Mutating a minibinder against a cyclophilin-like fold protein

The target is a cyclophilin-like fold protein from uncultured Cohaesibacter sp., possibly one domain of it.

Target sequence: MANETRITLTVRDAVINAVLDDSSTSGDLLSRLPLTLDLQGYEFDFCGVMPVALAYDESEATVGWKDGDIAFGPGANWFTILYGGQEQSGSSGPLVKFGRITDPLSRLDQLPRSISVTINRAD

Starting 76-residue binder: RRPRLEAHVHPAGDPTPLRVLDIEPADDDPDPDAYDVTVRLDDGRTATLRVNVNRFPRVITLPGVPVALSARLRRV

The binder starts with two strands against the target, placing His8, Arg72 and Arg74 around target Tyr42, and His10 on target Val49. From a loop, binder Phe56 reaches into a pocket that includes target Trp65, Trp78, Leu82 and Leu95. All structures and binding effects here are computed predictions, not measurements. Each mutant is compared with the parent sequence, the best design up to that point.

1. Q: What happens when binder Asp42 goes to Pro, Arg55 to Lys and Phe56 to Leu? A: Predicted affinity increases, and all three mutations are kept. Leu56 retains only target Trp65 and Ser92 from the phenylalanine's broad footprint, Lys55 lets go of target Ser91, and position 42 has no steady contact either way. Meanwhile, binder Val59 and Ser70 gain contacts with target Trp78. The smaller leucine may let the binder settle differently, but no mutation is tested alone.

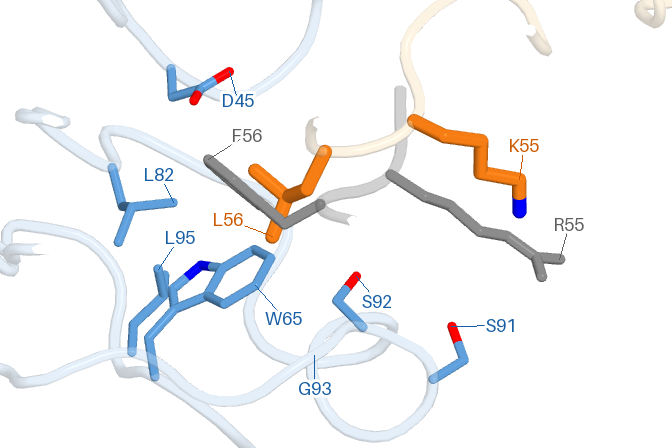
Phe56 to Leu and Arg55 to Lys near target Trp65, Ser91 and Ser92, with old side chains gray, new ones orange and target residues blue. Each close-up shows one of several predicted models, with close polar atoms joined by dashes; only those that persist from model to model count as bonds in the text.

2. Q: What does binder Leu73 to Val do? A: Predicted affinity is about the same, so the parent sequence stays. Leucine only grazes target Tyr42 and valine makes no steady contact, leaving little at stake.

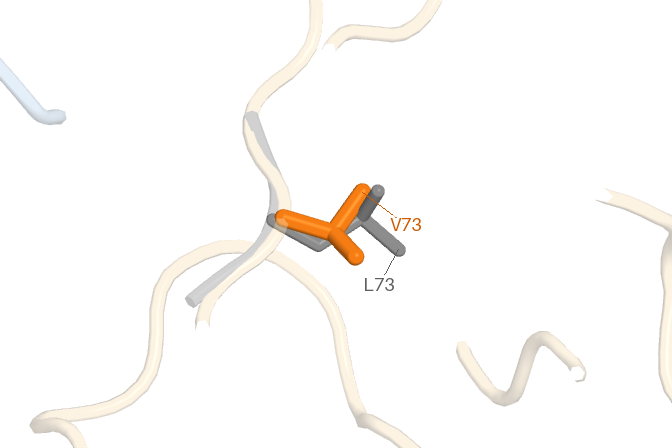
Leu73 to Val, with no target residue close enough to draw.

3. Q: How does the binder fare with Gly13 to Trp and Val59 to Ile? A: Predicted affinity decreases sharply, and the mutant has no reliable placement. In the parent sequence, Gly13 forms a backbone hydrogen bond with target Ala76, while Val59 rests on target Gly75 and Trp78. Such a close backbone approach may leave no room for tryptophan, though isoleucine could share the blame.

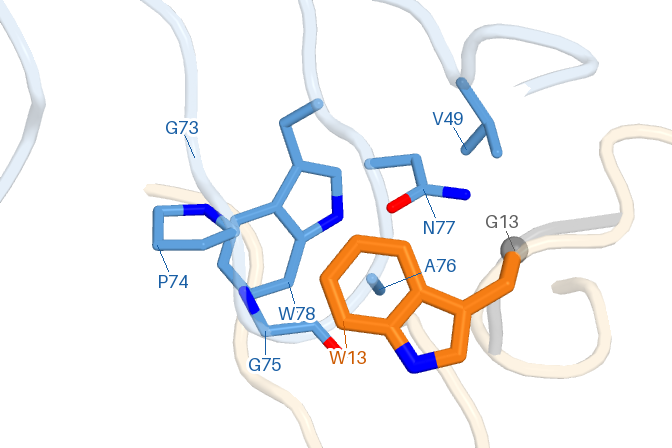
Gly13 to Trp, overlaid on the parent's pose, near target Gly75, Ala76 and Asn77.

4. Q: What follows from binder Val53 to Lys together with Leu73 to Val? A: Predicted affinity increases, and both are carried forward. Loop position 53, previously without a steady partner, now forms a salt bridge with target Glu43. Binder Leu56 adds packing on target Phe44 and Leu95 and a backbone hydrogen bond to Ser92. Since Val73 alone changed little, the lysine is the likely source of the gain.

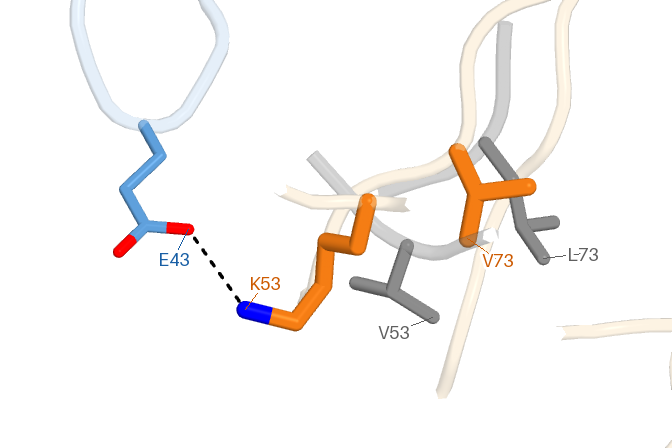
Val53 to Lys and Leu73 to Val, with target Glu43.

5. Q: What is the effect of binder Arg72 to Trp? A: This one mutation brings a large decrease in predicted affinity and leaves the pose uncertain. Arginine lies against target Tyr42 and forms a salt bridge with Asp45. Tryptophan could pack on an aromatic ring, but it is rigid and uncharged, so losing the charge pairing, adding bulk, or both may explain the result.

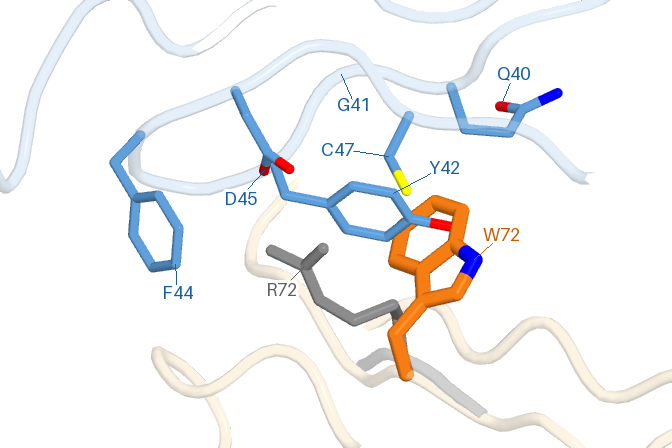
Arg72 to Trp, overlaid on the parent's pose, near target Tyr42 and Asp45.

6. Q: Suppose binder His8 goes to Phe, His10 to Ile and Lys55 to His? A: Predicted affinity decreases steeply, with no dependable binding arrangement. His8 had packed on target Gln40 and Tyr42 and hydrogen-bonded to the latter, a bond phenylalanine cannot supply. His10 had rested on target Val49, while Lys55 was peripheral. The strand mutations are plausible causes, but their effects cannot be separated.

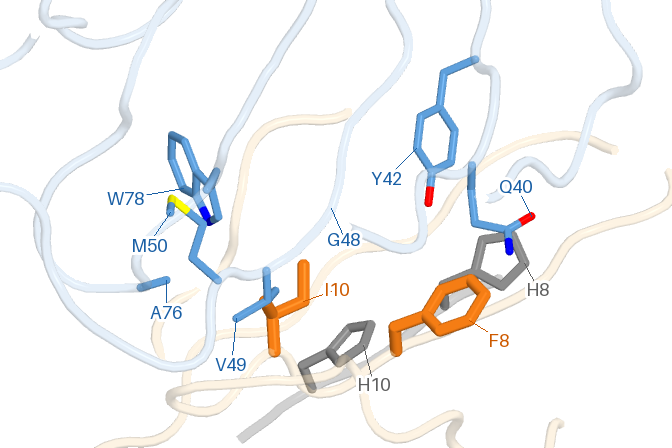
His8 to Phe and His10 to Ile, overlaid on the parent's pose, near target Gln40, Tyr42 and Val49.

7. Q: What comes of binder Ala12 to Gly, Leu56 to Glu and Arg72 to Asp? A: Predicted affinity decreases greatly, and no convincing complex emerges. Glycine removes the methyl that sat on target Ala76. Glutamate puts a charge where leucine met hydrophobic target Phe44, Trp65 and Leu95, and aspartate replaces the partner of target Asp45 with a like charge. Either acid could be costly.

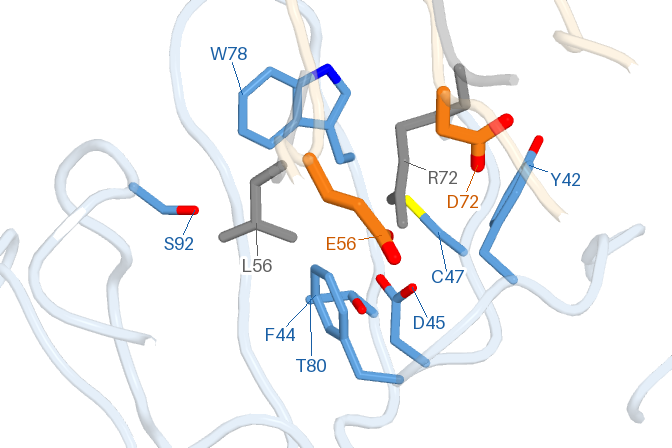
Leu56 to Glu and Arg72 to Asp, overlaid on the parent's pose, near target Phe44, Asp45 and Trp78.

8. Q: How do binder Lys53 to Asp and Lys55 to Met compare? A: The mutant shows a decrease in predicted affinity. Asp53 loses the salt bridge to target Glu43. Met55 packs on target Phe44, Trp65, Gly85 and Gln88, where lysine made only glancing contact, but binder Leu56 loses Phe44 and its bond to target Ser92. The new packing apparently fails to repay these losses.

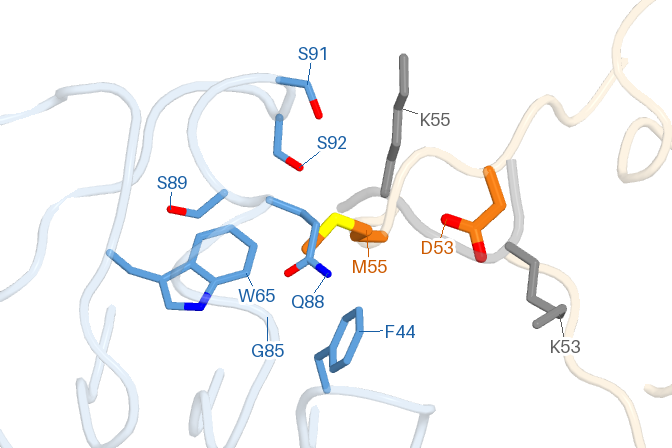
Lys53 to Asp and Lys55 to Met, with target Phe44, Trp65 and Gln88.

9. Q: What about binder Asp14 to Glu? A: There is a large decrease in predicted affinity, and the binder's position becomes unclear. Asp14 merely brushes target Val49, so contacts do not explain this. Aspartate may help shape the loop that presents binder Gly13.

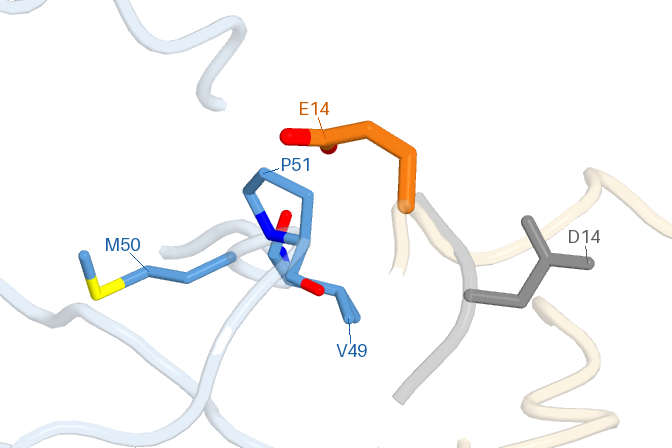
Asp14 to Glu, overlaid on the parent's pose, near target Val49, Met50 and Pro51.

10. Q: What results from binder Leu5 to His and Thr16 to Glu? A: Predicted affinity increases, and this mutant becomes the parent sequence. Neither position has a steady target contact before or after, so any effect is presumably indirect. Binder Leu56 gains a backbone hydrogen bond with target Gly93 and binder Arg58 reaches target Pro74, while some packing on target Ala76, Trp78 and Leu95 is lost.

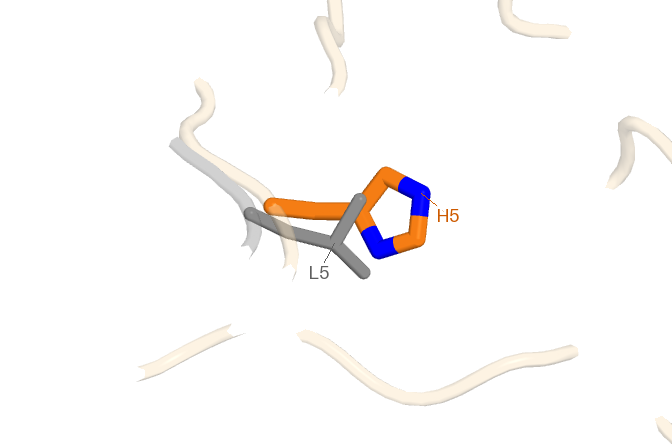
Leu5 to His, with no target residue close enough to draw.

11. Q: What if binder Arg72 goes to Asn and Arg74 to Lys? A: Predicted affinity decreases sharply, without a trustworthy pose. Short, neutral asparagine cannot reproduce Arg72's salt bridge to target Asp45. Arg74 had hydrogen-bonded to target Gln40 and the backbones of Gly41 and Arg113, and lysine keeps the charge but lacks arginine's broad array of donors. Both losses may contribute.

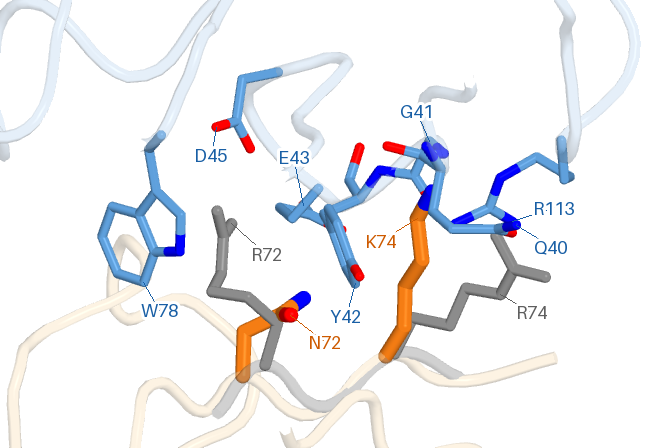
Arg72 to Asn and Arg74 to Lys, overlaid on the parent's pose, near target Gln40, Tyr42 and Asp45.

12. Q: And binder Ala12 to Leu with Arg74 to Lys? A: The decrease in predicted affinity is large. Lys74 keeps target Gly41 and Tyr42 but loses Gln40 and Arg113. Leu12 packs on target Ala76, which alanine only skimmed, yet binder Gly13 loses its backbone bond there. Binder Leu56 also leaves target Trp65 and loses its bond to Ser92. Hydrogen bonds seem to outweigh the added packing, though neither mutation is isolated.

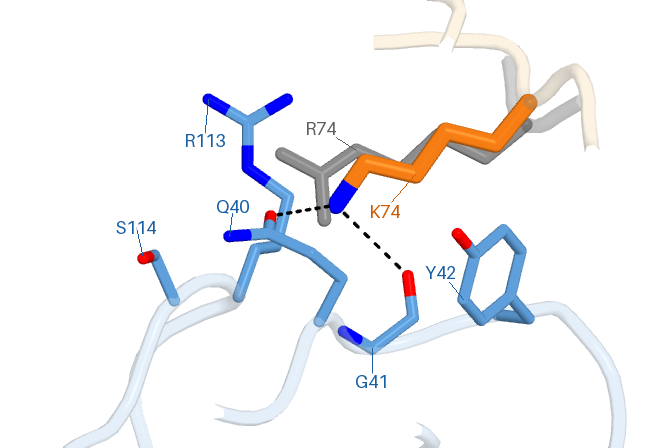
Arg74 to Lys, with target Gln40, Gly41, Tyr42 and Arg113.

13. Q: How does the binder respond to Val73 to Tyr and Arg75 to Lys? A: Predicted affinity decreases heavily, and the docking is unresolved. The original residues only graze target Tyr42 and Arg113, respectively, so contacts offer little explanation. A bulky tyrosine might disturb the strand carrying binder Arg72 and Arg74.

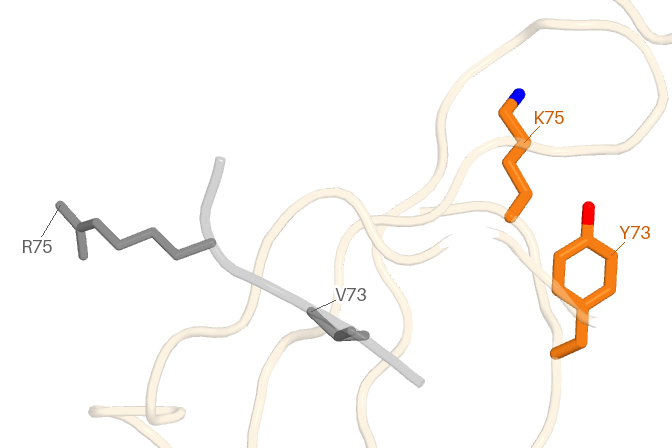
Val73 to Tyr and Arg75 to Lys, overlaid on the parent's pose, with no target residue close enough to draw.

14. Q: What does binder Pro57 to Thr change? A: Predicted affinity increases, and the mutation is kept. Threonine, like proline, hardly touches target Trp78. However, binder Arg58 now packs on target Gly73 and hydrogen-bonds to the Pro74 backbone, and binder Gly13 bonds to target Asn77. Removing proline's ring may free the loop to fit better, despite small packing losses at target Ser92 and Ala76.

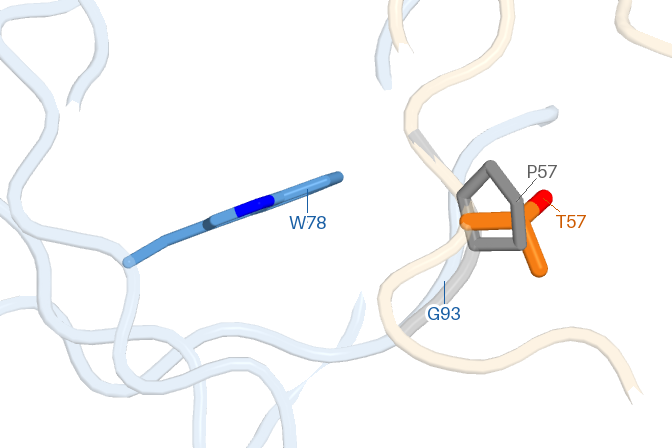
Pro57 to Thr, with target Trp78 and Gly93.

15. Q: Where do binder Lys53 to Tyr and Val76 to Glu lead? A: They lead to a large decrease in predicted affinity. Tyr53 hydrogen-bonds to target Glu43, which lysine by now only brushes, and position 76 stays marginal beside target Arg113. Binder Arg58 gains a salt bridge with target Glu58 but leaves Gly73, and binder Gly13 loses backbone bonds to target Gly75 and Asn77. Those losses, or the lost positive charge, may be responsible.

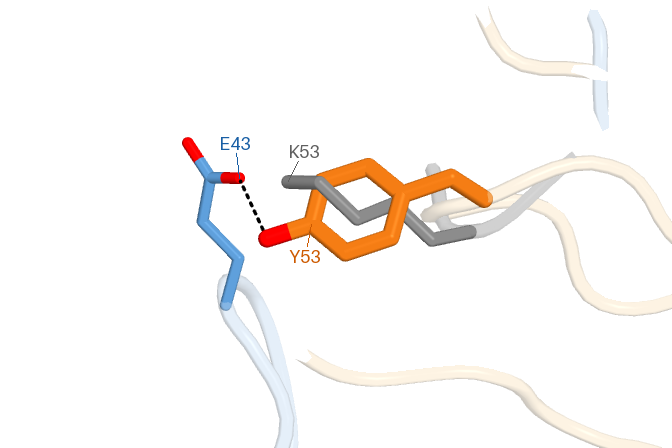
Lys53 to Tyr, with target Glu43.

16. Q: What happens with binder Ala12 to Asp, Arg72 to Asn and Arg74 to Tyr? A: Predicted affinity decreases steeply, and no reliable pose is found. Aspartate adds charge beside target Gly75 and Ala76, asparagine gives up the salt bridge to target Asp45, and tyrosine is unlikely to reproduce Arg74's hydrogen bonds. Any of these could contribute.

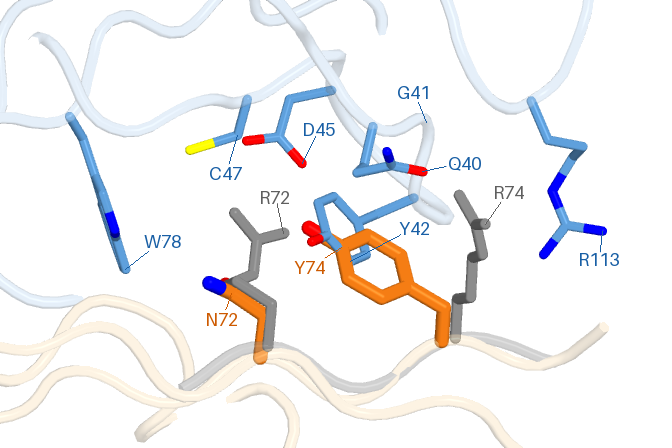
Arg72 to Asn and Arg74 to Tyr, overlaid on the parent's pose, near target Tyr42, Asp45 and Arg113.

The best design is mutant 14, with a confidently modelled interface and far higher predicted affinity than the start. It carries His5, Glu16, Pro42, Lys53, Lys55, Leu56, Thr57 and Val73.

Final sequence: RRPRHEAHVHPAGDPEPLRVLDIEPADDDPDPDAYDVTVRLPDGRTATLRVNKNKLTRVITLPGVPVALSARVRRV

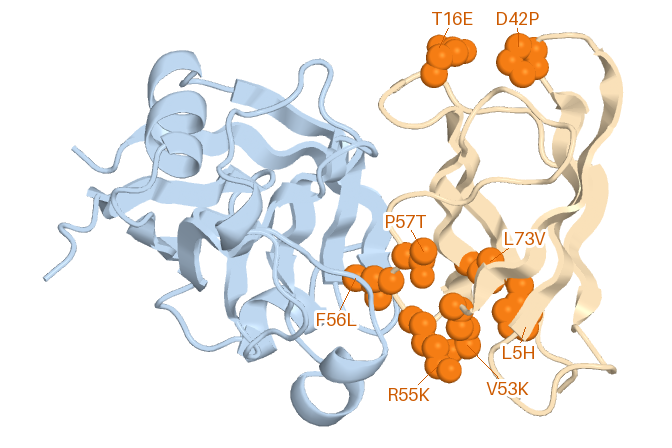
The final complex, with the target pale blue, the binder pale orange and side chains that differ from the start as orange spheres.

The predictions favor a binder that surrounds target Tyr42 with His8, Arg72 and Arg74. Arg72 supplies reach and positive charge for target Asp45, while Arg74 supplies hydrogen bonds to target Gln40, Gly41 and Arg113. They also favor binder Gly13 close against target Gly75 to Asn77, with Asp14 beside it and His10 on target Val49. In the other contact loop, they favor Lys53 near target Glu43, hydrophobic Leu56 against target Trp65 and Trp78, and threonine over proline at 57, with Arg58 reaching target Pro74.

On these predictions, avoid replacing Arg72 or Arg74, adding bulk at binder positions 12 and 13, or placing acids at 53 and 56, remembering that most of these mutations were tested only in combination.